# Designing a minibinder for a phage N-deoxyribosyltransferase

The binder covers a patch of helix, loop and strand where charged side chains mix with leucines and tyrosines. The target is an N-deoxyribosyltransferase, or possibly one domain of it, from an unclassified Caudoviricetes phage.

Target sequence: MKKIYISQAMRGRKDSVIREERLEVIDLLKQKYDDVEILDSLIDDYPPSYIKKESLWYLAKSLEILAEADATYFIDGWSGCRGCEIEHLACEEYGIEIIHD

Starting minibinder, 78 residues: ELSLAELLALLQRAVAAGAPFEELRRLFRSFQVRSQPAVNQGPTPADRRAFEAYDNFKDGFIEERGLDAAEFDDLYYQ

The two are predicted to dock like this:
């Protein structure tokens, strides 16, 4: 089982475009690898009331998921997105393979 | 577990009832999370209809509140 994290710029973009981009990448990865798990990048939870920076809290949760990854796929357009930039740096610094950027 | 269509209906009713921001945020985000593509399951025709209805509803909500897409994301999707 190859665990793959997909990083994708989302802010200000149409949900339909984001969804189609992710579907295309999932299909590509399923064709390339015999046994693949796509790690969930959206957090189904809410920060406790003491959290001052909610977007940072969500990013921290995403980084926990990223830590499980065997490889990462950065969808074209990620550069300039704050969350994607931080995830990309983490991959470089902690030695997580980047299979597309 | 609610279908995407049922979840959208809850969101629409909550907006019409003037539900507080935190309730609307939870419902919008729940739809966002639940609609994320899965590895072993593509969207059904019912899911695609729900996506289209949601997109239209969201666009109307954004316009009615005087927001743009990025502002909506900052408030509701984070």

All structures and binding outcomes here are computed, and none has been measured. Each variant carries replacements in the binder and is compared with the parent, the best design so far.

## 1. D74L

What follows when Asp74, in the binder's fourth helix, becomes leucine?

Prediction: The variant ranks far lower and is dropped. Asp74 forms a salt bridge with the target's Arg11, which leucine cannot do. That pairing may help hold the binder in place, but the variant cannot be positioned reliably, so its contacts are unknown.

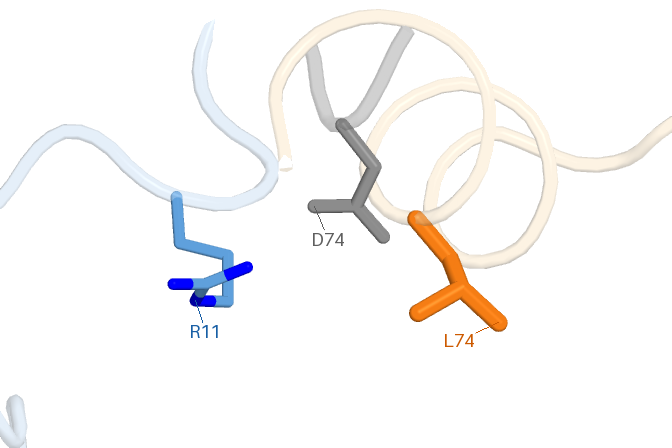
D74L beside target Arg11, with the old side chain gray, the new one orange and the target blue. Each close-up shows one of several predicted models, with close polar atoms joined by dashes; the text goes by what most predictions agree on, which may be fewer bonds.

## 2. R29F and P37R

How does the binder fare with R29F and P37R, both in its second helix?

Prediction: Predicted affinity rises, and this variant becomes the parent. Arg29 hydrogen-bonds to the backbone of target Ile43 and lies against Tyr46 and Tyr58; Phe29 keeps the Tyr58 contact, a natural aromatic pairing. Pro37 rests on the target's Arg19, Arg22 and Leu23, whereas Arg37 meets its Asp40.

The binder shifts, and its Ser30 gains hydrogen bonds to target Asp44 and Tyr46. Removing a proline may also ease the helix, but neither replacement can be credited alone.

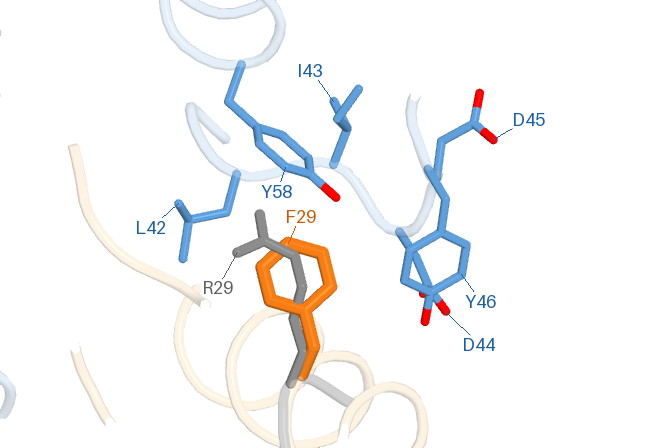
R29F with target Leu42, Ile43, Asp44, Asp45, Tyr46 and Tyr58.

## 3. F51Q and D73I

What happens with F51Q in the third helix and D73I in the fourth?

Prediction: Predicted affinity falls steeply, so the parent stays. Gln51 still lies against target Arg19, but lacks the ring that Phe51 offers it. Ile73 removes an acid from beside target Asp15, yet only grazes Arg13. Losing the ring may outweigh any relief from repulsion, though either replacement could be responsible.

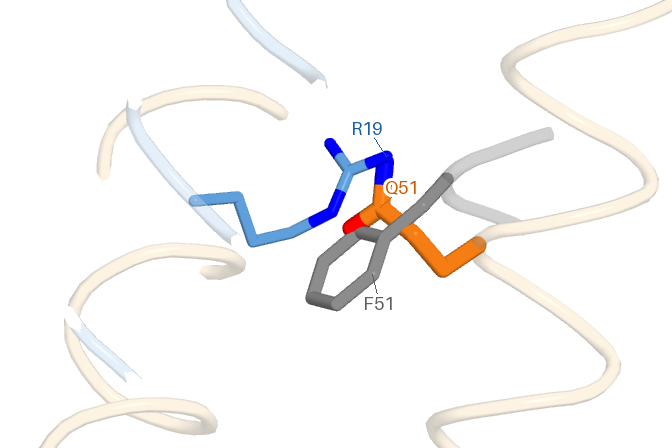
F51Q beside target Arg19.

## 4. F51K and Y77L

What if F51K is combined with Y77L, near the binder's C-terminus?

Prediction: This pair ranks much lower and is discarded. The binder moves, and position 51 trades target Arg19 for Tyr46. Tyr77 rests on the target's Met10 and Arg11, while Leu77 just brushes Arg22 and Asp40. Lysine may be unwelcome beside an arginine, and both variants lacking Phe51 do badly, but each carries a second change.

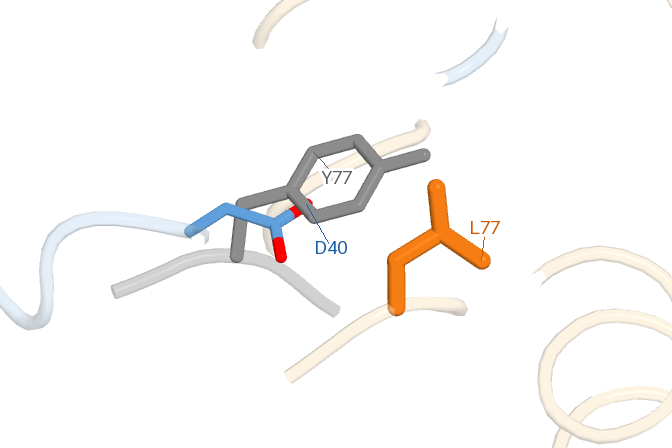
Y77L near target Asp40, with the old binder laid onto the new pose.

## 5. V39A and Y54W

What comes of V39A in the second helix together with Y54W in the third?

Prediction: The ranking hardly moves, and the parent is retained. Val39 sits against the target's Arg19, Arg22 and Leu23; the smaller alanine reaches only Arg19. Tyr54 skims target Asp15, whereas Trp54 hydrogen-bonds to it in a shifted pose. The loss and gain may cancel, or both may be minor.

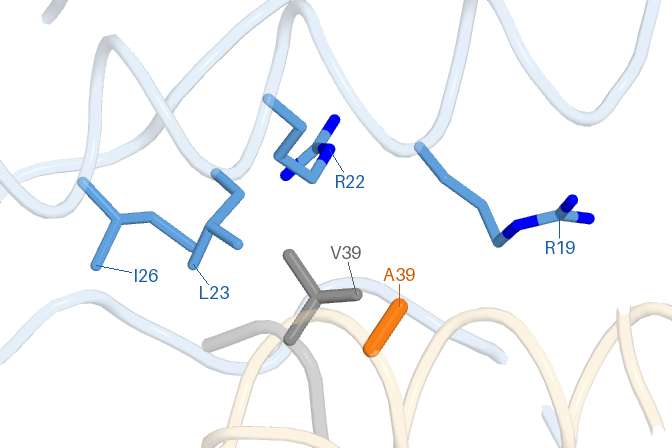
V39A with target Arg19, Arg22, Leu23 and Ile26.

## 6. S30Y

How does tyrosine compare with serine at position 30, in the second helix?

Prediction: Predicted affinity holds about steady, and Ser30 stays. Serine's hydrogen bonds to target Asp44 and Tyr46 give way to a ring resting on Asp44. Those bonds appear replaceable, although a new salt bridge from binder Asp59 to target Lys14 may help compensate.

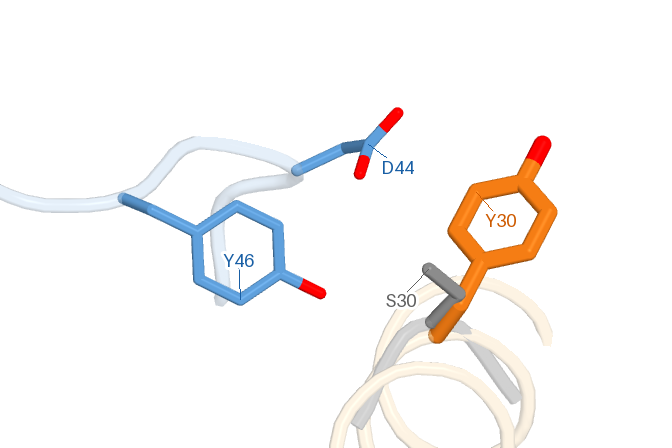
S30Y beside target Asp44 and Tyr46.

## 7. N40A

What is the effect of trimming the second helix's Asn40 to alanine?

Prediction: Predicted affinity drops sharply, and the replacement is set aside. The binder's Asn40 hydrogen-bonds to the target's Arg22, Asp40 and Leu39 backbone, and touches Ile38. Alanine keeps only the Ile38 contact, and binder Gln36 loses its bonds to target Ser41 and Leu42. An amide can both donate and accept hydrogen bonds, which probably suits a site with a base and an acid side by side.

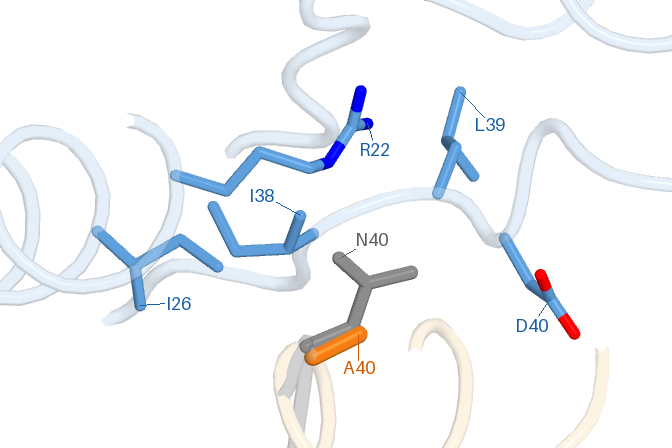
N40A with target Arg22, Ile26, Ile38, Leu39 and Asp40.

## 8. D55S and Y77R

Where do D55S, in the third helix, and Y77R, in the tail, leave the design?

Prediction: It ranks about level with the parent, which remains. Asp55 pairs with target Arg19 but sits close to the like-charged Asp15; serine largely withdraws from both. Arg77 keeps tyrosine's contact with target Met10, loses Arg11 and adds a salt bridge to Asp15. The charge effects may roughly balance.

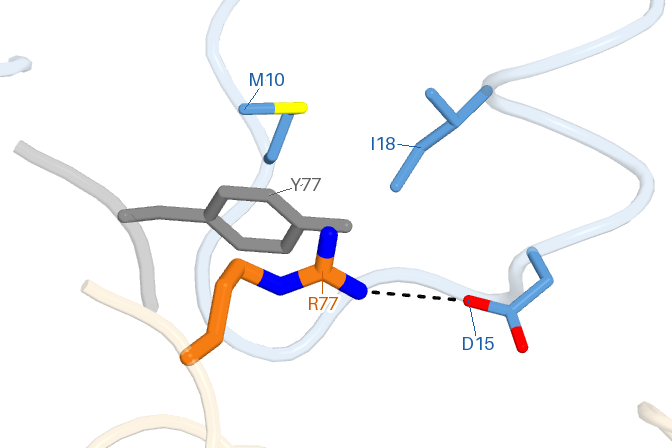
Y77R with target Met10, Asp15 and Ile18, the old binder laid onto the new pose.

## 9. R26P and Q36L

How does the second helix respond to R26P and Q36L?

Prediction: Predicted affinity is essentially unchanged, and neither replacement is kept. Pro26 still touches target Tyr46 but loses Arg26's backbone hydrogen bond to it. Gln36 hydrogen-bonds to the target's Ser41 and Leu42; leucine instead nestles against Met10 and Leu42. Nonpolar contact may stand in for those bonds, perhaps helped by new salt bridges from binder Arg34 and Arg37 to target Asp44 and Asp40.

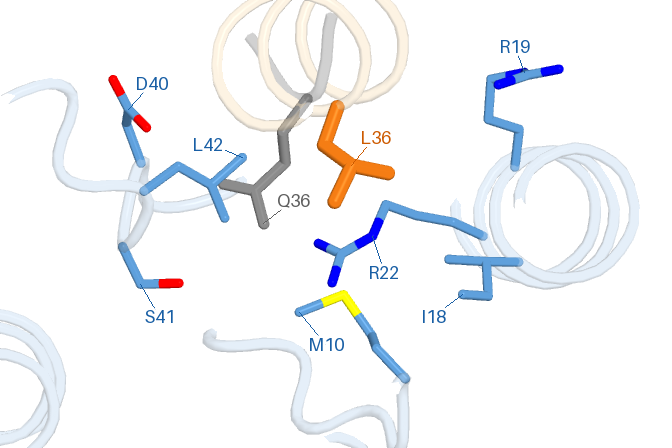
Q36L with target Met10, Arg22, Asp40, Ser41 and Leu42.

## 10. S30I and D73Q

What results from S30I in the second helix plus D73Q in the fourth?

Prediction: The variant ranks lower and is not carried forward. Ile30 gives up serine's bonds to target Asp44 and Tyr46, making only glancing contact with Asp44. Gln73 replaces a repulsion from target Asp15 with hydrogen bonds to it and to the Arg13 backbone. Since S30Y sheds the same serine bonds without penalty, their loss is an incomplete explanation, and the cause remains uncertain.

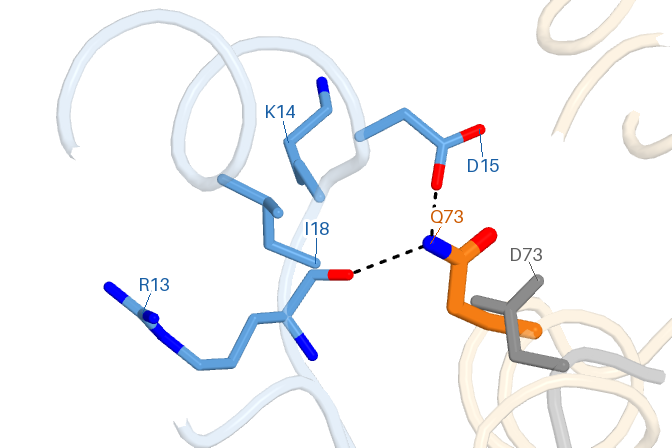
D73Q with target Arg13, Lys14, Asp15 and Ile18.

## 11. P43K

What does lysine do in place of Pro43, in the loop after the second helix?

Prediction: Predicted affinity falls a long way, so proline stays. Both residues lie against target Leu23, and that contact does not explain the drop. Proline's rigid ring may set the shape of the loop in a way that flexible lysine cannot.

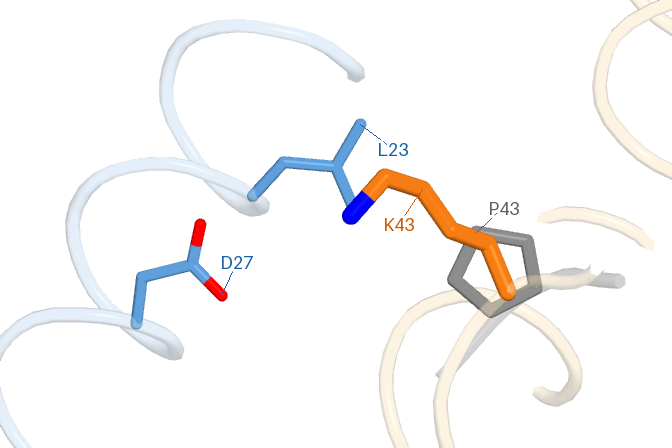
P43K near target Leu23 and Asp27.

## 12. Q36E and N40Y

How do Q36E and N40Y, one helical turn apart, fare together?

Prediction: They rank below the parent and are dropped. Glu36 forms a salt bridge with target Arg22 but loses glutamine's bonds to Ser41 and Leu42. Tyr40 spreads over the target's Arg22, Ile26, Ile38 and Asp40 without asparagine's hydrogen bonds. Broader contact may be a poor exchange for that polar network, though the two effects cannot be separated here.

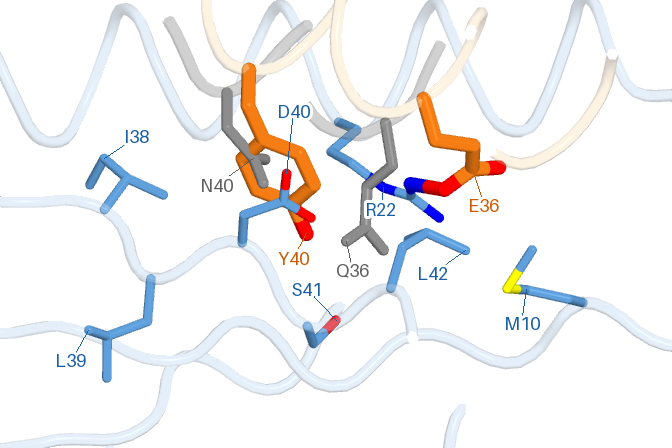
N40Y and Q36E with target Arg22, Ile38, Leu39, Asp40, Ser41 and Leu42.

## 13. Q41R

What happens when Gln41, at the end of the second helix, becomes arginine?

Prediction: The variant ranks higher and takes over as parent, keeping R29F and P37R. Gln41 scarcely reaches target Lys30, whereas Arg41 forms a salt bridge with target Asp40. The gain plausibly comes from giving a little-used position a complementary charge while leaving the binder's Asn40 intact.

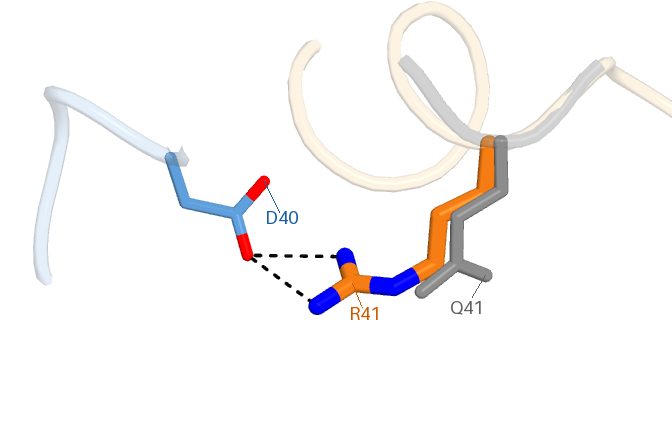
Q41R beside target Asp40.

## 14. Q36E

What does Q36E do by itself in the new parent?

Prediction: Predicted affinity falls, and Gln36 is retained. Glutamate preserves the hydrogen bonds to target Ser41 and Leu42 and adds a salt bridge to Arg22, but brings negative charge close to the target's Asp40. That repulsion is a likely cost, consistent with uncharged leucine being tolerated here alongside R26P.

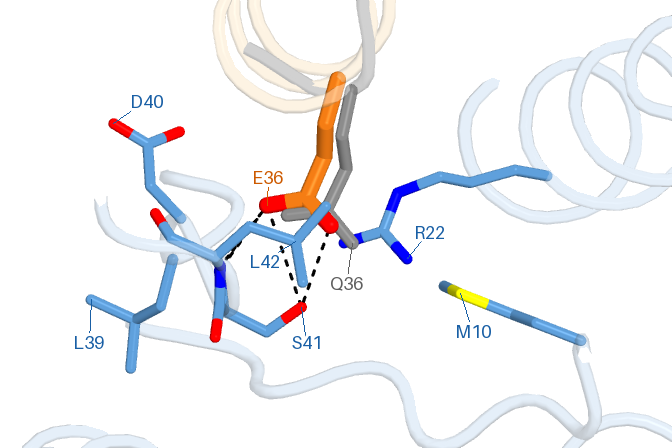
Q36E with target Met10, Arg22, Leu39, Asp40, Ser41 and Leu42.

## 15. R26Y and N40W

What follows from placing R26Y and N40W in the second helix?

Prediction: The design ranks far lower, and the parent stands. Tyr26 touches target Tyr46 without the former backbone hydrogen bond. Trp40 lies against target Ile38 and Asp40 and bonds to the Ile38 backbone, but asparagine's network is gone. The binder shifts, and its Arg25 loses a salt bridge to target Glu54. The result fits a preference for Asn40, although R26Y may contribute.

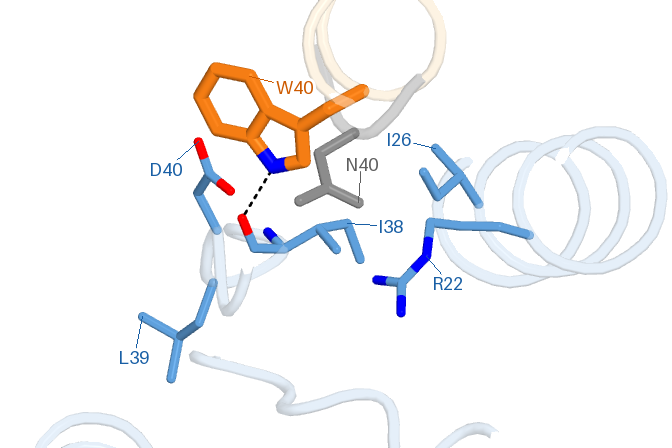
N40W with target Arg22, Ile26, Ile38, Leu39 and Asp40.

## 16. K58W

How does tryptophan fare in place of Lys58, in the third helix?

Prediction: Predicted affinity declines steeply, so lysine stays. Lys58 forms a salt bridge with target Asp15, while tryptophan finds no lasting contact. Binder Gln32 and Tyr54 gain hydrogen bonds to Asp15, but these apparently cannot substitute for the positive charge.

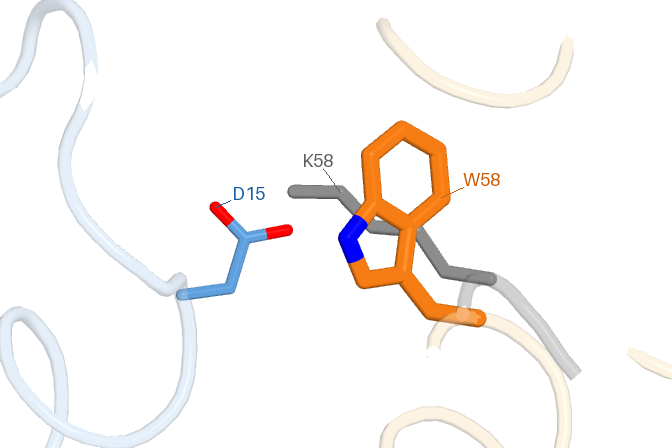
K58W near target Asp15.

## 17. Y54H

What is the effect of exchanging the third helix's Tyr54 for histidine?

Prediction: The variant ranks lower and is not kept. Both rings only brush target Asp15, so direct contact does not account for the difference. With tryptophan tolerated here alongside V39A, a larger ring may help support the binder's own structure.

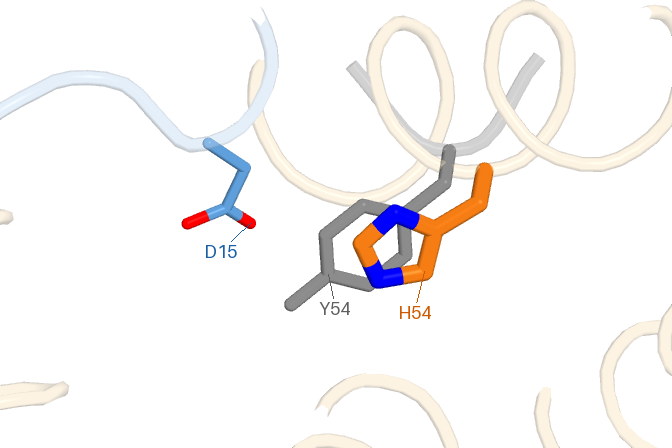
Y54H near target Asp15.

## The resulting design

The best design overall is variant 13, carrying R29F, P37R and Q41R. It ranks far higher than the start, and its interface is predicted with confidence.

Final sequence: ELSLAELLALLQRAVAAGAPFEELRRLFFSFQVRSQRAVNRGPTPADRRAFEAYDNFKDGFIEERGLDAAEFDDLYYQ

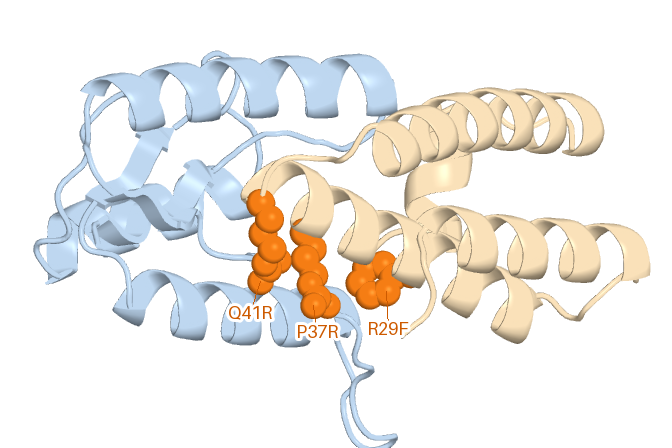
The whole final complex, with the target pale blue, the binder pale orange and side chains that differ from the start as orange spheres.

## What this target wants from a binder

The predictions favor a second helix that follows the target from Ile38 to Tyr46, with small, polar Asn40 linking the target's Arg22, Leu39 and Asp40. They favor arginine at binder position 41 to pair with that aspartate, and an uncharged residue such as glutamine at 36. Phe29, against the target's tyrosines, and Arg37 are supported as a pair.

Elsewhere, they favor complementary charges: binder Lys58 for target Asp15 and, with less structural certainty, binder Asp74 for target Arg11. Pro43 is preferred in the binder's loop, as is a large aromatic at 54. Phe51 against target Arg19 looks worth keeping, though it is never changed alone.

The predictions argue against an acid at binder position 36, shrinking or enlarging Asn40, putting lysine at 43, and trading the salt bridges at 58 and 74 for hydrophobic bulk.